# A nanobody against the DUF952 protein of Waddlia chondrophila

The target is a DUF952 domain-containing protein from Waddlia chondrophila, possibly just one domain of it.

Target sequence: MRNKMTPQYLYKILPVENWKKSRGMDSAKLTDADQDFIHFAREDQLDRIVGKYWDKVPEYVILKIDIAKLPGKLIFEANPGGENKYYHLYGGSIPLEAVIESKIIKK

Starting nanobody, numbered sequentially like the target: QVQLQESGGGLVQPGGSLRLSCAASGTSTGLIGMGWYRQAPGKERELVASIGILGRINYAESVEGRFTISRDNVKNTLYLQMNSLKPEDTAMYYCRDNINGSWGQGTQVTVSS

The predicted pose of the binder on its target:
């Protein structure tokens, strides 16, 4: 029976500058928002996240991530103080080999 | 400020076709991150078709193969082409900007013999 709660792909939104700097690294350069655990989105959560956090940002990148290539532990839980659940990655990173696709969004 | 105005609804016989239009202004990402929803009397509002921020198109199972969502960025208009209409497609149809949560006023579609 297939596990319908764990998708094969998750998504990460970064400032374009962070993504550009990642080229010289083994893993994606994250922001301070991910210092305790890495925040991911399902595809169906992207529109809301963009509207809430990225609407005033003129340019950003959306990364498609193969979760099979992620080190660490992935937990589906609410953000601190929130009610909506998101995937969080504890004790891990986003290796560049896990990034399957990237799409820059410009206003 | 996002403003959405639907049009193109009406009365049609089973098997007929309609094209709904949603004229949009003030959207931050063009005509992506948007969708069509419908609400029949006594039922919850449900997704019909959407174009996500990544450009992926999704359809409700009940309309797949019969409905087509599309966009015209020159006219800033989102479309829903509805073919092979059935009585169960009768509903108020709404355009939504899923990024900021804005709704249009709706346009009525009635499929009856």
């Amino acid at each position: 029976m297939r596990n319908k709660m764990t998708p094969q792909y998750l998504y990460k939104i970064l400032p374009v500058e962070n993504w550009k700097k990642s080229r010289g690294m083994d893993s994606a350069k994250l922001t301070d928002a991910d210092q305790d655990f890495i925040h991911f989105a399902r595809e169906d959560q992207l529109d809301r996240i963009v509207g809430k956090y990225w609407d005033k940002v003129p340019e950003y990148v959306i990364l498609k991530i193969d979760i099979a290539k992620l080190p660490g532990k992935l937990i589906f839980e609410a953000n601190p103080g929130g009610e909506n659940k998101y995937y969080h990655l504890y004790g891990g990173s986003i290796p560049l080999e896990a990034v399957i696709e990237s799409k820059i969004i410009k206003k | 400020q996002v403003q959405l105005q639907e049009s193109g609804g009406g009365l049609v016989q089973p098997g007929g076709s309609l094209r709904l239009s949603c004229a949009a202004s003030g959207t931050s990402t063009g005509l992506i991150g948007m969708g069509w929803y419908r609400q029949a009397p006594g039922k919850e509002r449900e997704l019909v078709a959407s174009i996500g921020i990544l450009g992926r198109i999704n359809y409700a199972e009940s309309v797949e193969g019969r409905f087509t969502i599309s966009r015209d960025n020159v006219k800033n208009t989102l479309y829903l082409q509805m073919n092979s209409l059935k009585p169960e497609d009768t509903a108020m149809y709404y355009c939504r900007d899923n990024i900021n949560g804005s709704w249009g006023q709706g346009t009525q579609v009635t499929v009856s013999s």

All structures here are computed, and the effect of each mutation is inferred from those predictions rather than measured.

## Facing the target's helix

The first mutant is N98D, in the nanobody's CDR3, where the asparagine rests against the target's helical D47. It underperforms the starting design, our initial incumbent, in silico. The model cannot place it reliably, probably because the new carboxylate repels D47.

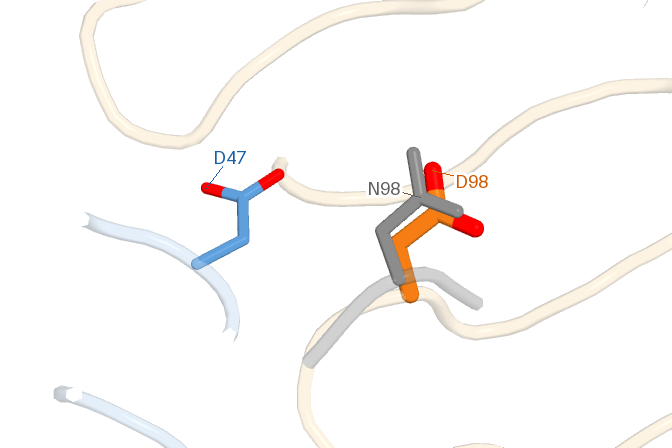
N98D beside the target's D47, with the old side chain gray, the new one orange and target residues blue. Each close-up shows one of several predicted models, with close polar atoms joined by dashes; only those that persist from model to model count as bonds in the text.

G33Y in CDR1 and G52N in CDR2 replace glycines that just graze the target's D47. This mutant underperforms badly. No dependable pose emerges; either side chain, especially the tyrosine, may be too big for the space.

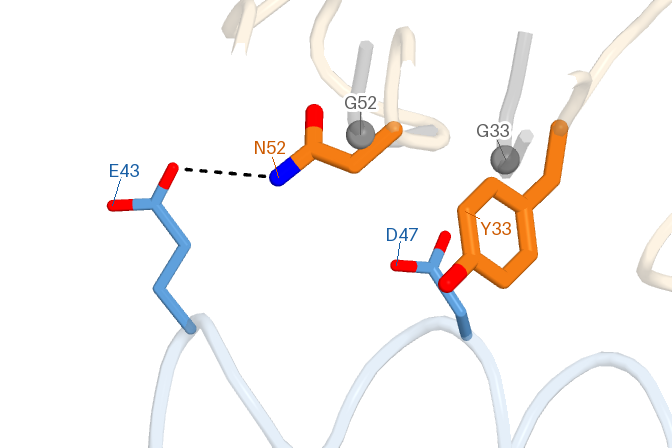
G52N and G33Y with the target's E43 and D47.

Next, R56S changes a CDR2 arginine salt-bridged to the target's E43, while I99V shortens a CDR3 isoleucine lying across the target's D47, V50 and G51. Together they underperform. The pose is uncertain, and lost charge pairing or reduced hydrophobic contact could be responsible.

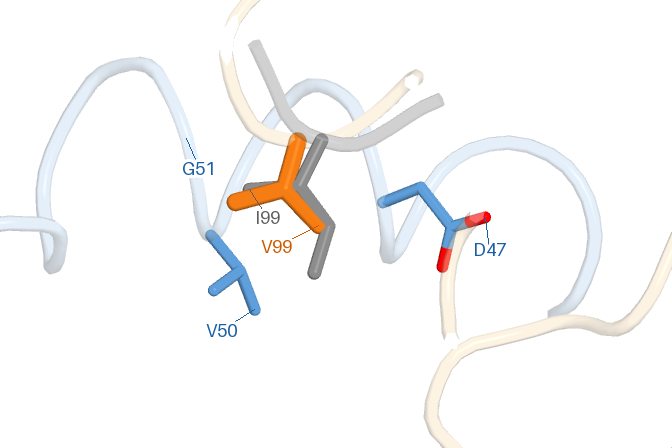
I99V with the target's D47, V50 and G51.

G52K and N98H alter the glycine and asparagine that flank the target's D47. The pair falls far below the incumbent in silico, with no trustworthy placement. Lysine might suit an acidic surface, but the bulk of either newcomer may outweigh that.

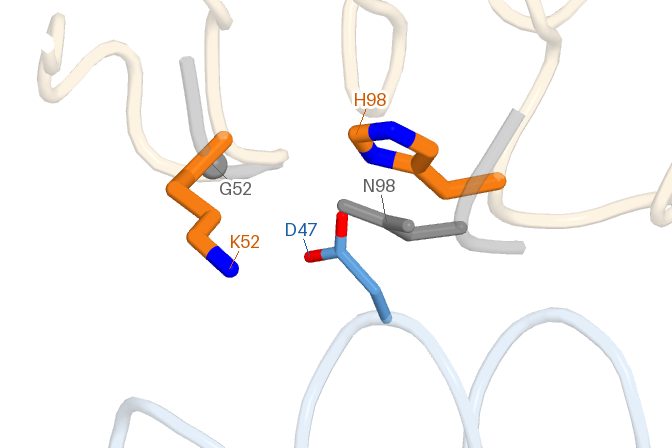
N98H and G52K around the target's D47.

G33S alone adds a small polar side chain where glycine skims the target's D47. It outperforms the starting design and becomes the incumbent. Serine hydrogen-bonds to D47, which apparently more than repays losing the nanobody's I53 backbone bond to D47 and its I99 contact with the target's G51.

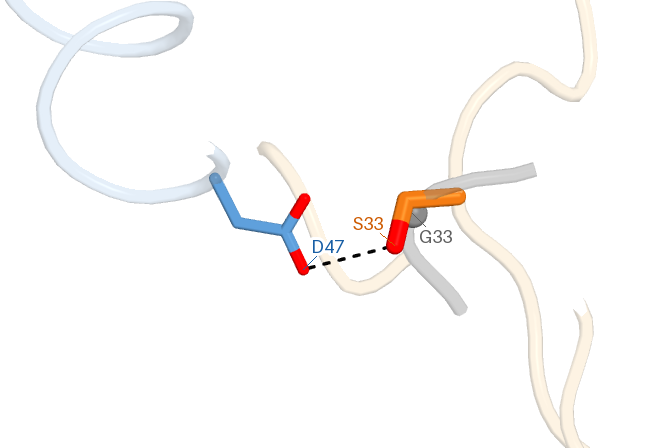
G33S beside the target's D47.

## The neighbouring loop and strands

G52S and N100R, in CDR2 and CDR3, change residues with no consistent target contact in the incumbent. The mutant outperforms it in silico, and both mutations are kept. R100 forms a salt bridge with D55 in a target loop, while S52 only brushes the target's E43. The charge pair is the likelier cause, though neither mutation is tested alone.

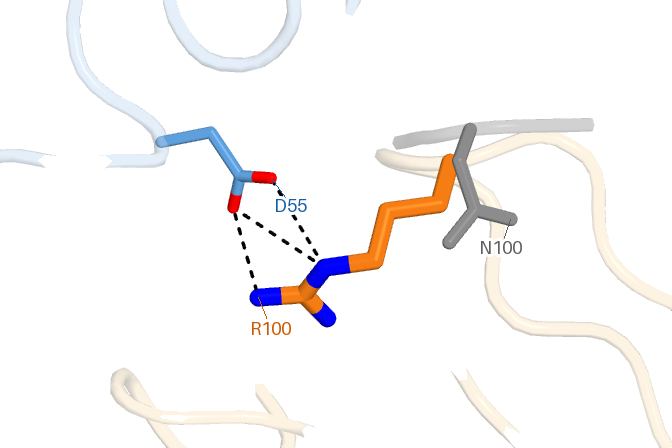
N100R with the target's D55.

I32M changes a CDR1 residue leaning on the target's strand residue I105. It comes with L54W in CDR2, where leucine nestles among the target's Y11, E43, L46 and I62. The result is severe underperformance and no reliable pose. Tryptophan may overfill the leucine's site, but methionine could share the blame.

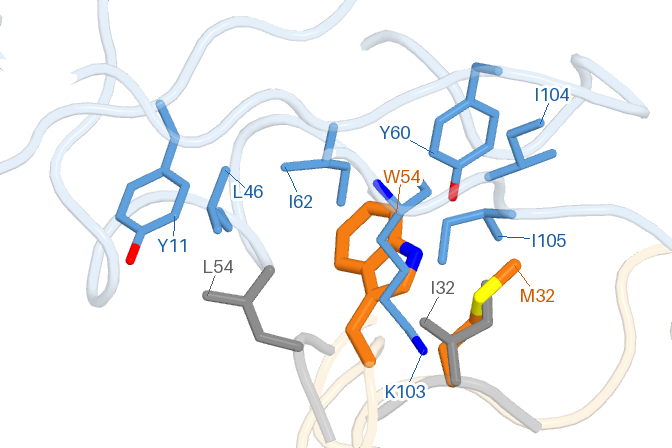
L54W and I32M laid onto the earlier design's pose, with target residues including Y11, L46, I62 and I105.

G30R replaces a CDR1 glycine that makes no lasting contact, and R56T replaces the partner of the target's E43. The mutant performs about level with the incumbent, which stays. R30 hydrogen-bonds to the target's backbone at D55, V57 and P58 and touches I105. However, T56 leaves E43, and the nanobody's L54 slips off the target's I62, so gains and losses may cancel.

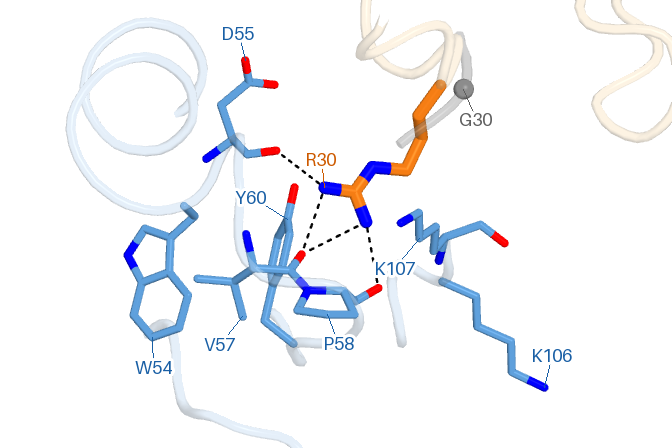
G30R with target residues including D55, V57 and P58.

T29A trims a CDR1 threonine lightly touching the target's D55, V57 and K107, while I99T alters the isoleucine covering the target's D47 and V50. This combination underperforms. A29 loses the faint V57 contact and T99 keeps both partners, so the contacts explain little. Threonine may be a poorer match for the hydrophobic V50.

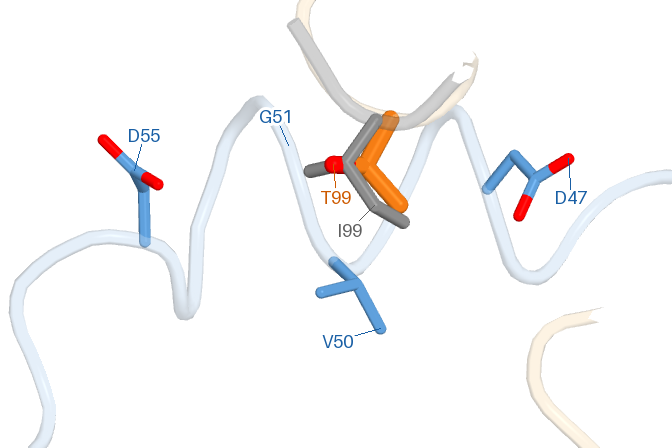
I99T with the target's D47, V50, G51 and D55.

G30R returns at the uncontacted glycine, now with I32L at the residue against the target's I105. Outperforming in silico, this mutant takes over as incumbent. L32 stays on I105, and R30 lies along the target's K106, hydrogen-bonding to its backbone. That added contact, with the nanobody's R56 retained, plausibly helps, although the leucine's share is unresolved.

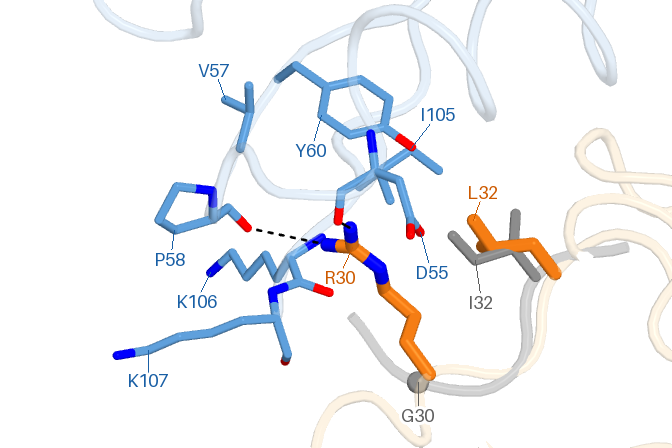
G30R and I32L with target residues including I105, K106 and K107.

## CDR3 and the target's aspartates

N98D is tried on this incumbent, where N98 only grazes the target's D47. It underperforms by a wide margin and cannot be placed with confidence. Even a marginal contact seems sensitive to putting like charges together.

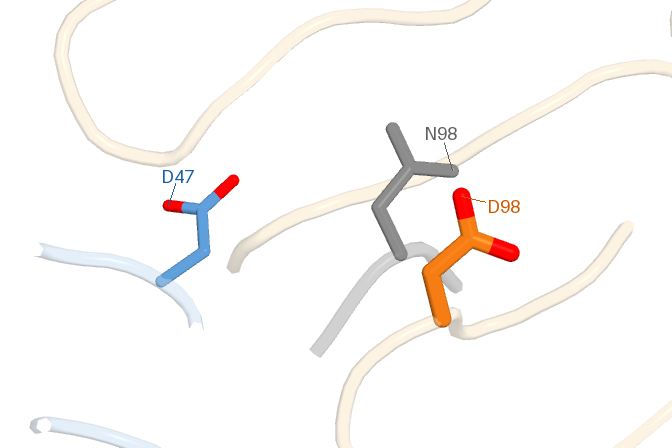
N98D near the target's D47.

S33T adds a methyl group to the serine bonded to the target's D47, and I99N puts an amide in place of the isoleucine over the target's D47 and V50. The mutant underperforms heavily, with no settled pose. Branching may crowd position 33, or asparagine may cover V50 poorly.

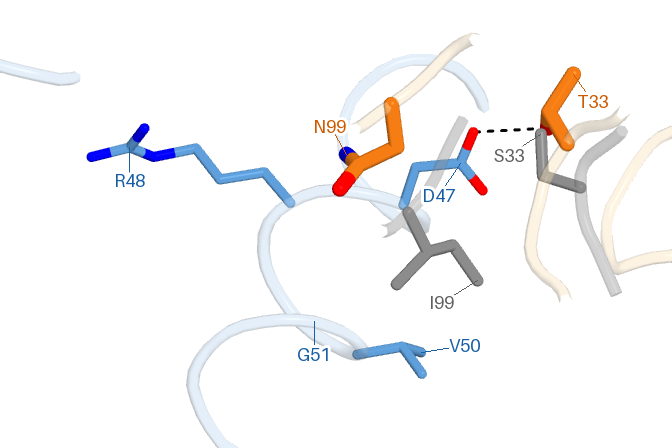
I99N and S33T with the target's D47, R48, V50 and G51.

R100K exchanges the arginine paired with the target's D55 for lysine. Performance in silico is essentially unchanged, and arginine stays. Lysine keeps the salt bridge, suggesting that either positive side chain will do.

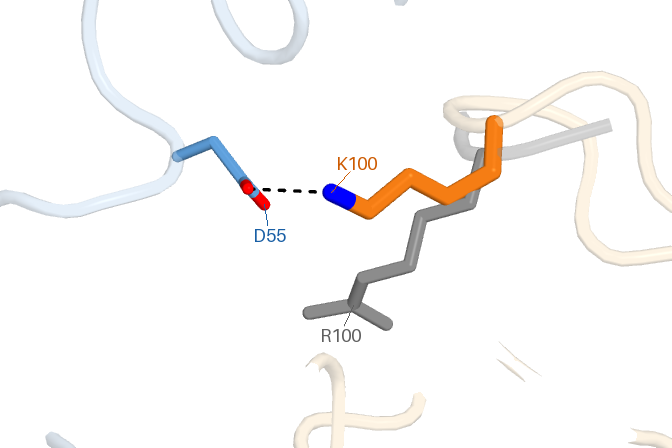
R100K with the target's D55.

## CDR2 and CDR1 across the strands

L54K puts a charge where leucine sits among the target's Y11, E43, L46 and I62. The mutant sharply underperforms, and its pose is unresolved. Despite the nearby E43, lysine probably pays too much to shed water in this largely hydrophobic site.

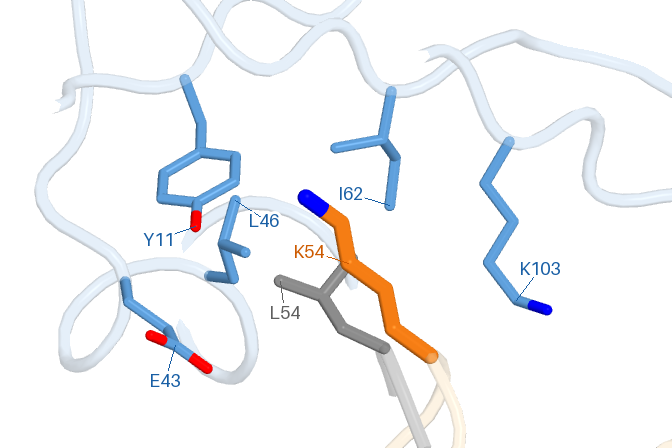
L54K laid onto the earlier design's pose, with the target's Y11, E43, L46, I62 and K103.

L54W and R56T change that same leucine and the arginine bridging to the target's E43. In silico, they underperform greatly. W54 keeps the target's Y11 and I62 but leaves E43 and L46 for K64, E101, S102 and K103, while T56 offers E43 only a hydrogen bond. Since R56T appeared earlier in a level mutant, an ill-fitting tryptophan is the stronger suspect.

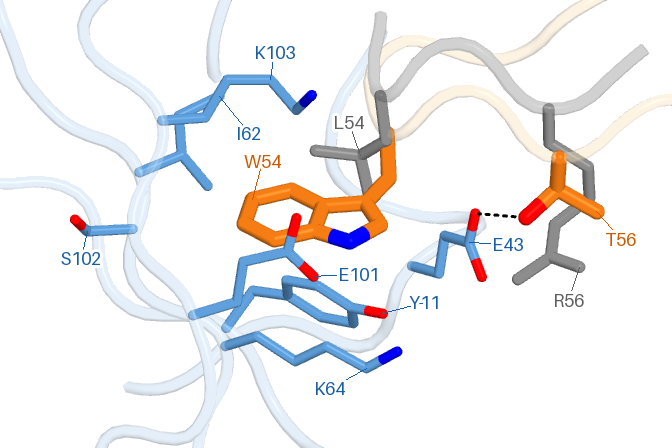
L54W and R56T with target residues including Y11, E43, I62 and K103.

S28L replaces a CDR1 serine in faint contact with the target's D55. It neither outperforms nor underperforms appreciably, and is not kept. L28 settles against the target's K56 and K107, while the nanobody's R30 gains a bond to the target's V57 backbone and its R100 fits closer to D55. The contacts do not explain why performance stays flat.

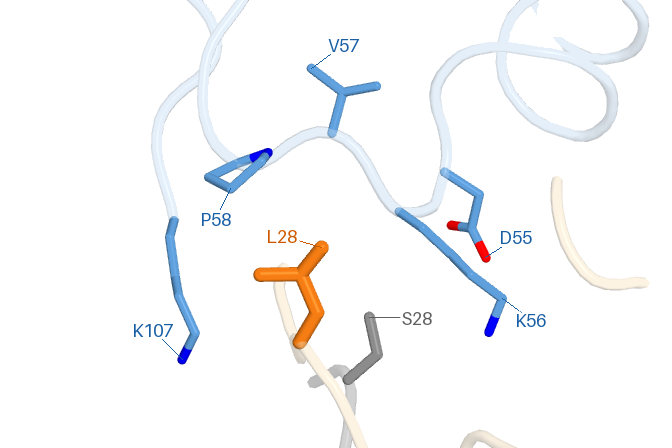
S28L with the target's D55, K56, V57, P58 and K107.

## What the target wants

The best design carries G30R, I32L, G33S, G52S and N100R. It far outperforms the start in silico, though its predicted interface is only moderately confident.

Final sequence: QVQLQESGGGLVQPGGSLRLSCAASGTSTRLLSMGWYRQAPGKERELVASISILGRINYAESVEGRFTISRDNVKNTLYLQMNSLKPEDTAMYYCRDNIRGSWGQGTQVTVSS

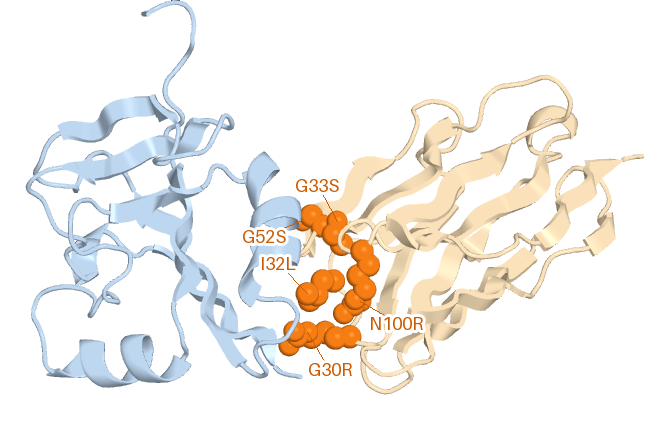
The final complex, with the target pale blue, the nanobody pale orange and side chains that differ from the start as orange spheres.

The predictions favor aliphatic side chains at the centre: the nanobody's L54 among the target's Y11, L46 and I62, with I53 and I99 against the helix around D47 and V50, and L32 on I105. Serine at nanobody position 33, bonding to the target's D47, is the only gain traced to a single mutation.

Around this core, they favor the nanobody's R56 opposite the target's E43, arginine or lysine at 100 opposite D55, and R30 reaching the target's backbone, although none is shown to be essential.

They argue most directly against aspartate at nanobody position 98 and lysine at 54. Tryptophan at 54, anything larger than serine at 33 or 52, and smaller or more polar residues at 99 also look unfavorable, but those were tried only alongside other mutations.